A leucine on one of the strands of Gar1, a protein of the H/ACA RNA-protein complex, offers its backbone for hydrogen bonding beside a patch of hydrophobic and charged side chains. The target here is Gar1 from Caldisphaera, possibly a single domain, and the binder is a 113-residue nanobody. All structures and binding outcomes are computed, not measured.

Target: MYNKKGEVLLPVPSNKKLELLGKPRNIIFNYILVNIENKGLKLKINSNVYDSKFNLIGKISDIIGNVNKPYAVVKLSKDKINMNDVFFVEVKRYWNRYHKR

Starting nanobody: QVQLQESGGGLVQAGGSLRLSCAASGNIDIRDAMGWYRQAPGKEREFVAAILSSGSTHYADSVKGRFTISRDNAKNTVYLQMNSLKPEDTAVYYCASISEGYWGQGTQVTVSS

The predicted pose of the binder on its target:
Amino acid sequence: MYNKKGEVLLPVPSNKKLELLGKPRNIIFNYILVNIENKGLKLKINSNVYDSKFNLIGKISDIIGNVNKPYAVVKLSKDKINMNDVFFVEVKRYWNRYHKR
Amino acid sequence: QVQLQESGGGLVQAGGSLRLSCAASGNIDIRDAMGWYRQAPGKEREFVAAILSSGSTHYADSVKGRFTISRDNAKNTVYLQMNSLKPEDTAVYYCASISEGYWGQGTQVTVSS
């Protein structure tokens, strides 16, 4: 996300960071199923989900599937979704972005 | 202030190679998820590559097998090695802090036929 001069704006709260979630699989009504491609990721319900351009697209509603093929169910907050995209999710930061770990 | 500074862009013949560098400073911890994006004239910015906290890498289909993202934590620097370049790779390439959700200023890559 950029201002008029192309400078980057921070879209996430200071106590959160983005991590790779994965590629979308399919849309069902106002939800999108997303392959969980980042092993070890600890997802929480209601975490914000972003497209590759860092625009908010929705929130984690559920985690389904088996341990070998898990999927995130994302409740969408926008109508248009690029199915060739890759998505990122907010996760808890042990330290905020102003405190080095 | 500039916290991500890209370099290494330029003009290269098709089939050639370039290595982009991204020097990070300030609050950016390159051990968190980092990536590369690009924007060709008249097109939307698109995802190119990511390197995750785990060290795992992820690539857009259009660059798989040709591009490699890496990092050197001691130098606080992220790299994009671009091999077998095509005219279609012509774009401004942006380093990104994925974890912080923003891009740098970009470096121009031009691939001539």
């Amino acid at each position: 996300m950029y201002n008029k001069k192309g400078e980057v704006l921070l879209p996430v709260p200071s106590n959160k960071k983005l991590e790779l979630l994965g590629k979308p699989r399919n849309i069902i009504f106002n939800y999108i199923l997303v392959n969980i491609e980042n092993k070890g990721l600890k997802l929480k319900i209601n975490s914000n989900v972003y497209d590759s351009k860092f625009n908010l697209i929705g929130k984690i509603s559920d985690i389904i599937g088996n341990v070998n093929k898990p999927y995130a169910v994302v409740k969408l907050s926008k109508d248009k979704i690029n199915m060739n995209d890759v998505f990122f999710v907010e996760v808890k930061r042990y330290w905020n972005r102003y405190h080095k770990r | 202030q500039v916290q991500l500074q890209e370099s290494g862009g330029g003009l290269v013949q098709a089939g050639g190679s370039l290595r982009l560098s991204c020097a990070a400073s300030g609050n950016i911890d390159i051990r968190d998820a980092m990536g590369w994006y690009r924007q060709a004239p008249g097109k939307e910015r698109e995802f190119v590559a990511a390197i995750l906290s785990s060290g795992s890498t992820h690539y857009a289909d259009s660059v798989k097998g040709r591009f490699t993202i890496s990092r050197d934590n001691a130098k606080n620097t992220v790299y994009l090695q671009m091999n077998s370049l095509k005219p279609e790779d012509t774009a401004v390439y942006y380093c990104a802090s994925i974890s912080e959700g923003y891009w740098g200023q970009g470096t121009q890559v031009t691939v001539s036929s």

Numbering is sequential along each chain, with no antibody scheme. That leucine, Leu18, initially pairs with the backbone of Ser99 in the binder's CDR3, while CDR2 lies against Gar1's Leu20. Each trial mutates the baseline, the best nanobody so far.

The first trial is G101Q in CDR3, where the glycine only grazes Gar1's Val8, Leu18 and Phe54. Against the baseline, it likely wins on predicted binding, and it is kept. The pose shifts and glutamine rests against Leu18 and Phe54, probably filling space that glycine left empty.

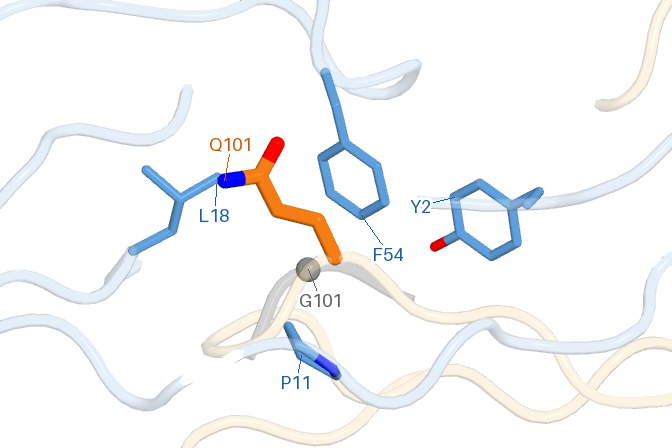
G101Q beside Gar1's Leu18 and Phe54, with the old residue gray, the new one orange and the target's residues blue. The close-ups each come from a single predicted structure, whose polar contacts are dashed; the text counts only contacts that most of the models share.

Y102R replaces a CDR3 tyrosine that now leans on Gar1's Tyr2. The mutation may make the binder more potent in the model, and it joins the baseline. Arginine merely brushes the target's Phe54, so the contacts do not explain the gain.

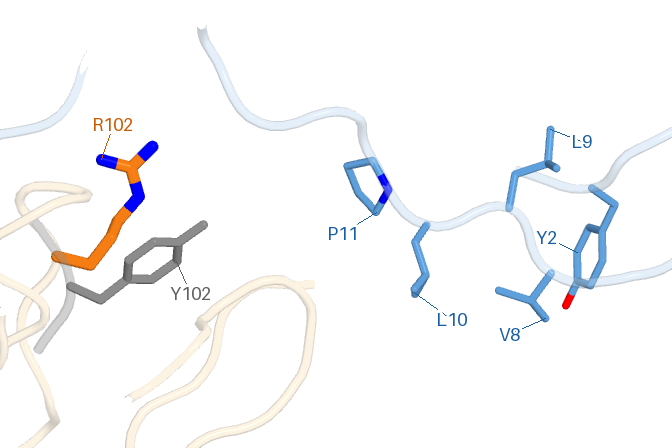
Y102R with Gar1's Tyr2 and Val8 through Pro11.

E100Y removes the CDR3 glutamate that forms a salt bridge with Gar1's Arg93. For this binder, it hinders predicted binding and is dropped. Tyrosine touches and hydrogen-bonds to Arg93, but binder Arg31 and Asp32 lose their links to the target's Arg97. A neutral ring seems a poor substitute for an acid beside these arginines.

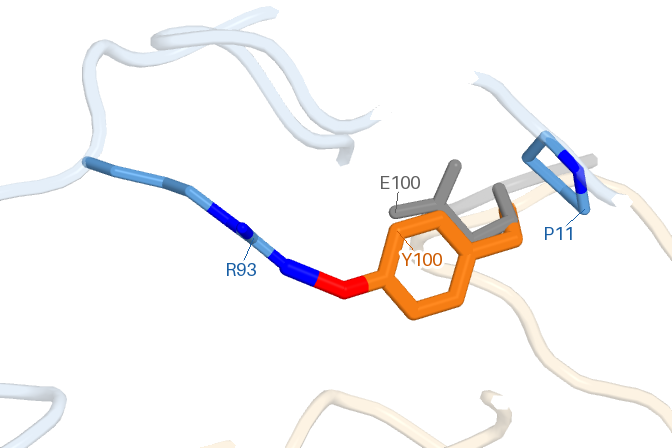
E100Y with Gar1's Pro11 and Arg93.

N27M alters a CDR1 asparagine that scarcely reaches Gar1's Pro11. Benchmarked against the baseline, the variant ranks about equally for predicted binding and is not kept. Methionine lies along the target's Pro11, Val12 and Pro13, but binder Arg31 loses a hydrogen bond to Arg97, perhaps offsetting the added packing.

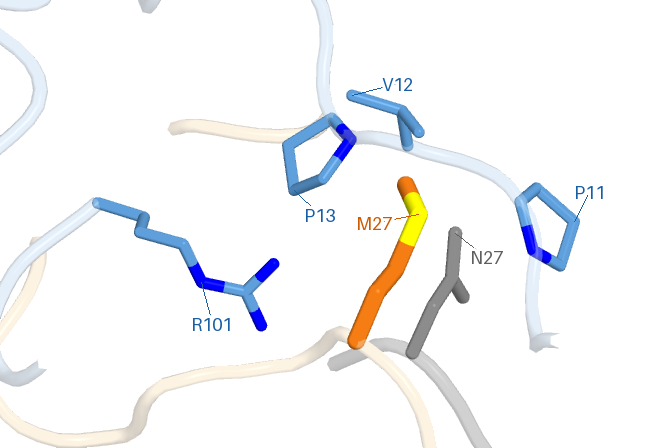
N27M with Gar1's Pro11, Val12 and Pro13.

R31D reverses the charge of that CDR1 arginine, which lies against Gar1's Arg97, like charge beside like, and bonds to it through its backbone. The prediction is a likely tie, so Arg31 stays. Aspartate finds no lasting contact, and any relief from repulsion may be cancelled by the lost interactions.

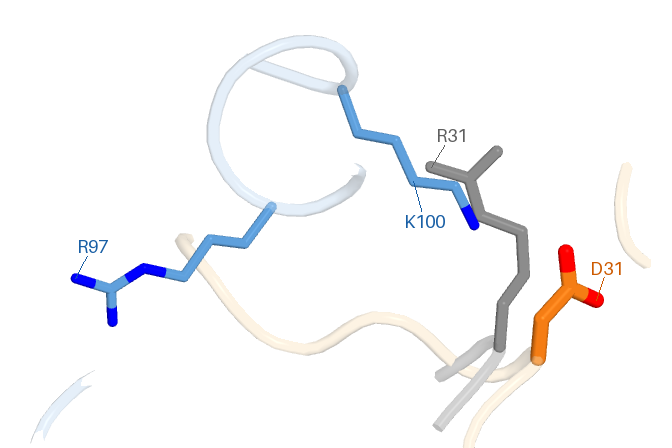
R31D with Gar1's Arg97 and Lys100.

S99R changes the CDR3 serine that touches Gar1's Lys17 and pairs with the Leu18 backbone. It may leave the binder far less potent, by prediction, and is discarded. No reliable pose emerges, though a long, positive side chain would plausibly fit badly beside Lys17.

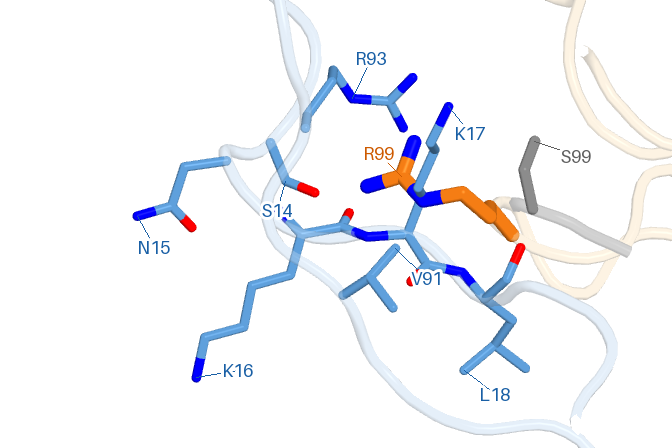
S99R laid onto the earlier design's pose, with Gar1's Lys17, Leu18 and Arg93.

S99V puts a compact, branched hydrophobe in place of the same serine. This greatly hinders modelled binding, and serine remains. The nanobody docks differently, with valine against the target's Leu18 and Glu90 and the backbone pairing gone. Even modest added bulk may be incompatible with that close approach of main chains.

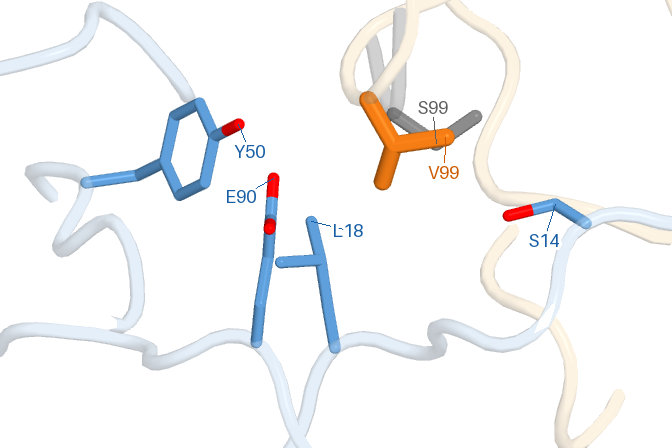
S99V with Gar1's Leu18 and Glu90, the old binder laid onto the new pose.

L52A trims a CDR2 leucine that sits against Gar1's Leu20 and Asn38. The variant ranks far higher for predicted binding and becomes the baseline. Alanine still touches Leu20, and the pose shifts. Binder Ala33 and the Ser53 backbone now engage Gar1's Glu19, and the backbone of framework Arg45 bonds to its Lys53, although some CDR1 links to Arg93 and Arg97 go. The leucine probably held the surfaces apart.

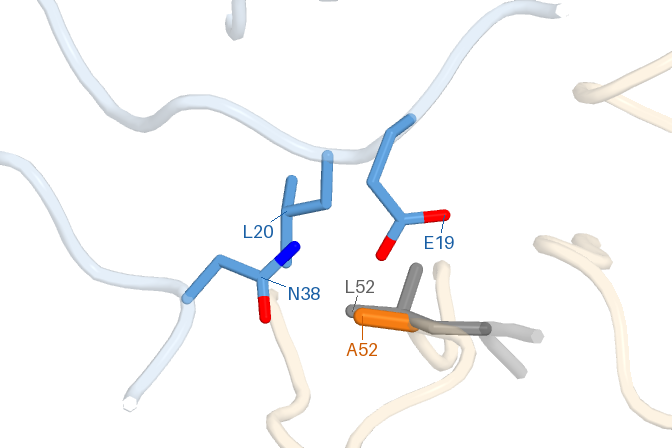
L52A with Gar1's Glu19, Leu20 and Asn38.

S54R replaces a CDR2 serine that hydrogen-bonds to Gar1's Asn38. Against the updated baseline, it likely ties on predicted binding and is set aside. Arginine gives up the bond and only skims the target's Lys39, suggesting that the bond contributes little.

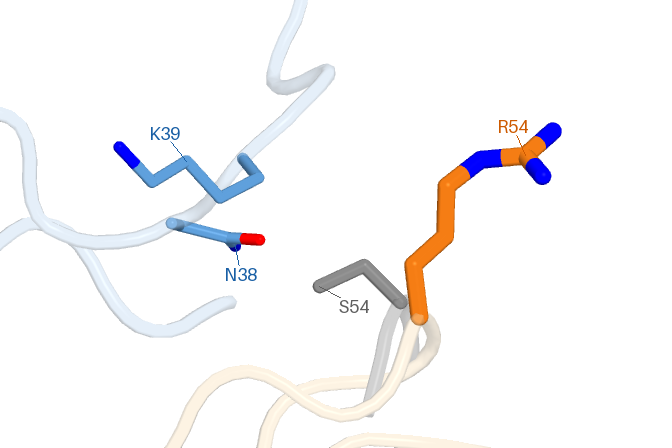
S54R with Gar1's Asn38 and Lys39.

S99E brings an acid to the CDR3 position paired with Gar1's Leu18 backbone. The binder is predicted to be less potent, so Ser99 is retained. Glutamate meets the target's Lys17 and forms a salt bridge with Arg93, but the backbone bond disappears. None of the larger replacements shows that pairing, and favorable charge apparently cannot fully repay its loss.

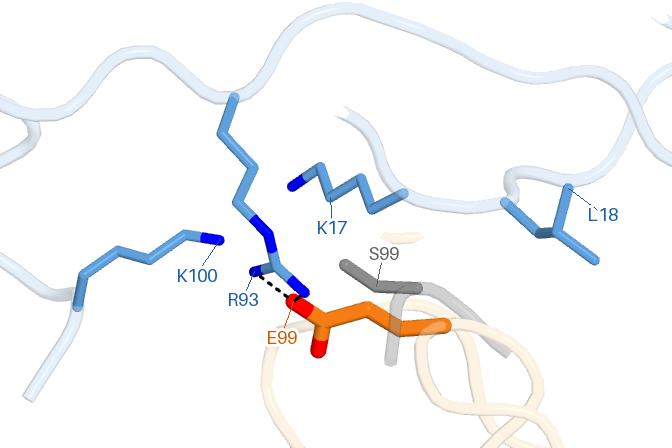
S99E with Gar1's Lys17, Leu18 and Arg93.

S54K tries lysine in place of the CDR2 serine bonded to Gar1's Asn38. It is essentially binding-neutral in the model and is not adopted. Lysine has only glancing contact with the target's Lys39 and Gly40, so long side chains here probably escape toward solvent.

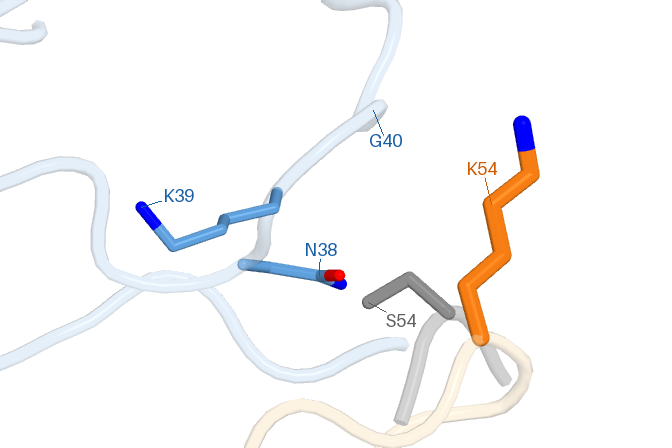
S54K with Gar1's Asn38, Lys39 and Gly40.

H58F exchanges a CDR2 histidine that nestles among Gar1's Leu20, Lys23, Glu37 and Val86 and hydrogen-bonds to Glu37. The variant ranks about level for predicted binding, and histidine stays. Phenylalanine keeps the same neighbors, while both this position and binder Ser56 lose their bonds to Glu37. The ring's packing seems to matter more than its polarity.

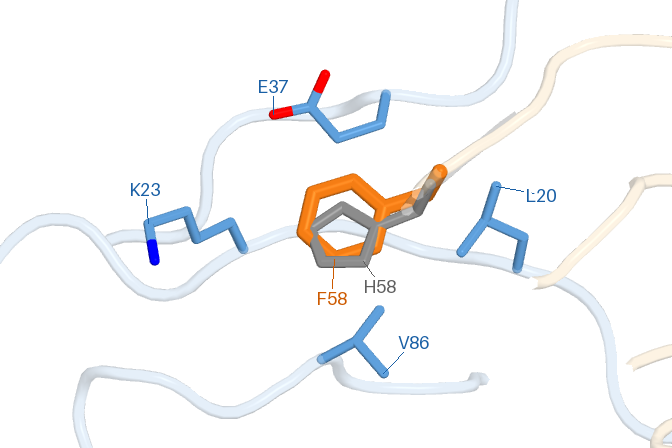
H58F with Gar1's Leu20, Lys23, Glu37 and Val86.

H58Y offers a ring with a hydroxyl in place of the same histidine. It likely ties on modelled binding, leaving the baseline unchanged. Tyrosine preserves the packing but loses the same bonds to Gar1's Glu37, and binder Asp61 loses its salt bridge with Lys23. Again, a flat ring appears sufficient.

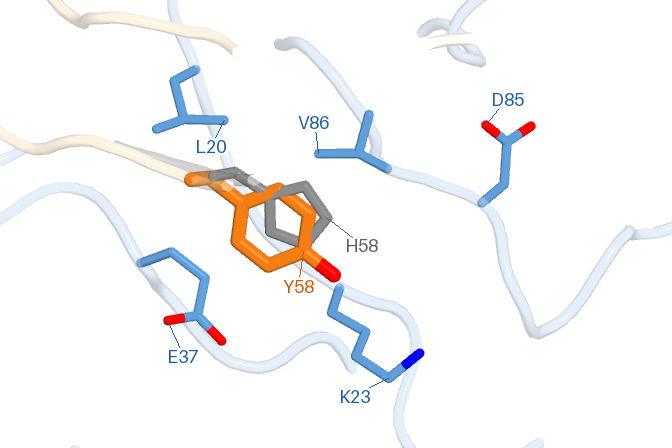
H58Y with Gar1's Leu20, Lys23, Glu37 and Val86.

T57V swaps the hydroxyl for a methyl on a CDR2 threonine at the fringe of Gar1's Leu20 and Glu37. The binder is expected to be about equally potent, and threonine is kept. Valine is just as peripheral, which probably explains the tie, although binder His58 slips off the target's Lys23.

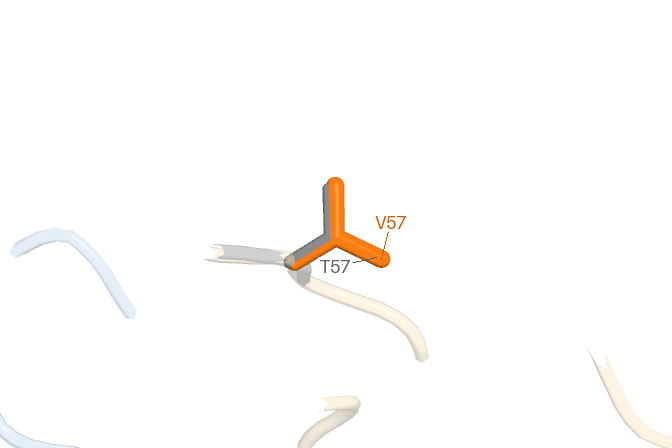
T57V, with no target residue near enough to be drawn.

A52T enlarges the CDR2 alanine resting on Gar1's Leu20. It hinders predicted binding and is rejected. Threonine contacts the target's Asn38 instead, and binder Ser56 loses its hold on Glu37, Asn38 and Lys39. New contacts elsewhere, including a salt bridge from binder Asp32 to Arg93, evidently do not compensate. Like leucine, threonine seems too large for CDR2 to seat closely.

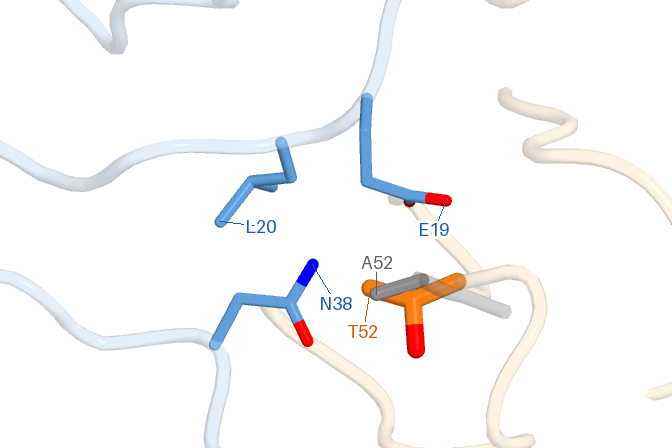
A52T with Gar1's Glu19, Leu20 and Asn38.

R102I replaces a CDR3 arginine that now has no stable contact with Gar1. The variant ranks about the same for predicted binding, so arginine remains. Isoleucine is equally unengaged, hinting that the earlier gain here came from removing tyrosine.

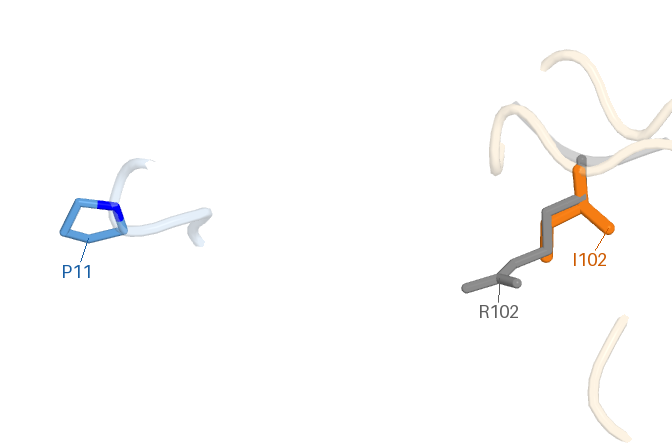
R102I with Gar1's Pro11.

D32E lengthens the CDR1 acid that forms a salt bridge with Gar1's Lys17. The computed result is a likely tie, and the mutation is not carried forward. Glutamate keeps that bridge and adds another to the target's Arg93. Such exposed ion pairs may gain little in competition with water.

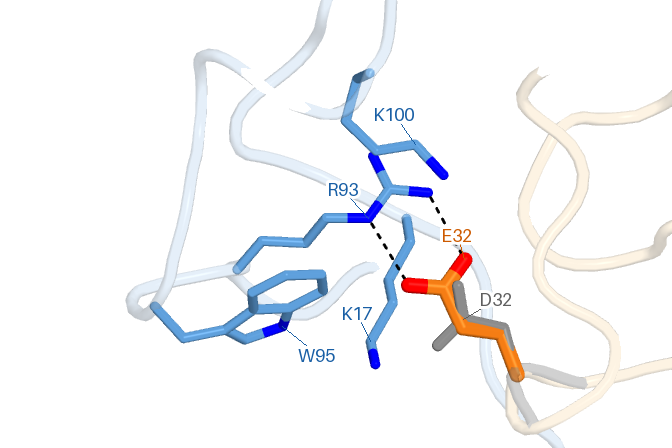
D32E with Gar1's Lys17 and Arg93.

The best design overall combines G101Q, Y102R and L52A. It ranks far above the starting nanobody for predicted binding, with a confidently modelled interface.

Final nanobody: QVQLQESGGGLVQAGGSLRLSCAASGNIDIRDAMGWYRQAPGKEREFVAAIASSGSTHYADSVKGRFTISRDNAKNTVYLQMNSLKPEDTAVYYCASISEQRWGQGTQVTVSS

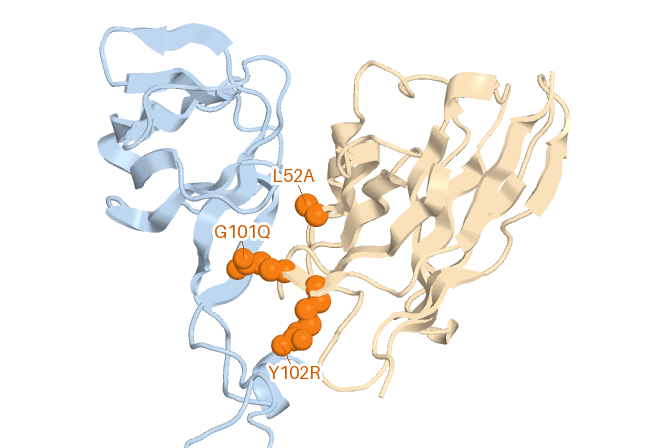
The final complex, with Gar1 pale blue, the nanobody pale orange and side chains that differ from the start as orange spheres.

The predictions favor a binder that sits close against Gar1's strand from Lys17 to Leu20. That calls for small side chains at two binder positions: alanine at 52 over Leu20, and serine at 99, whose backbone pairs with Leu18. They also favor glutamine over glycine at 101, reaching Leu18 and Phe54, and an acid at 100 facing Arg93. Histidine, phenylalanine and tyrosine serve alike at 58, as do aspartate and glutamate at 32. Binder Tyr37, Phe47, Ile98 and Trp103 cover the patch formed by Gar1's Ser52, Phe54, Val86 and Phe88, though these positions are untested.

The substitutions tried at binder positions 27, 31, 54 and 57 make little predicted difference. The choices to avoid are added bulk at 52 or 99, loss of the charge at 100, and tyrosine at 102, where arginine or isoleucine appears to serve without any steady contact.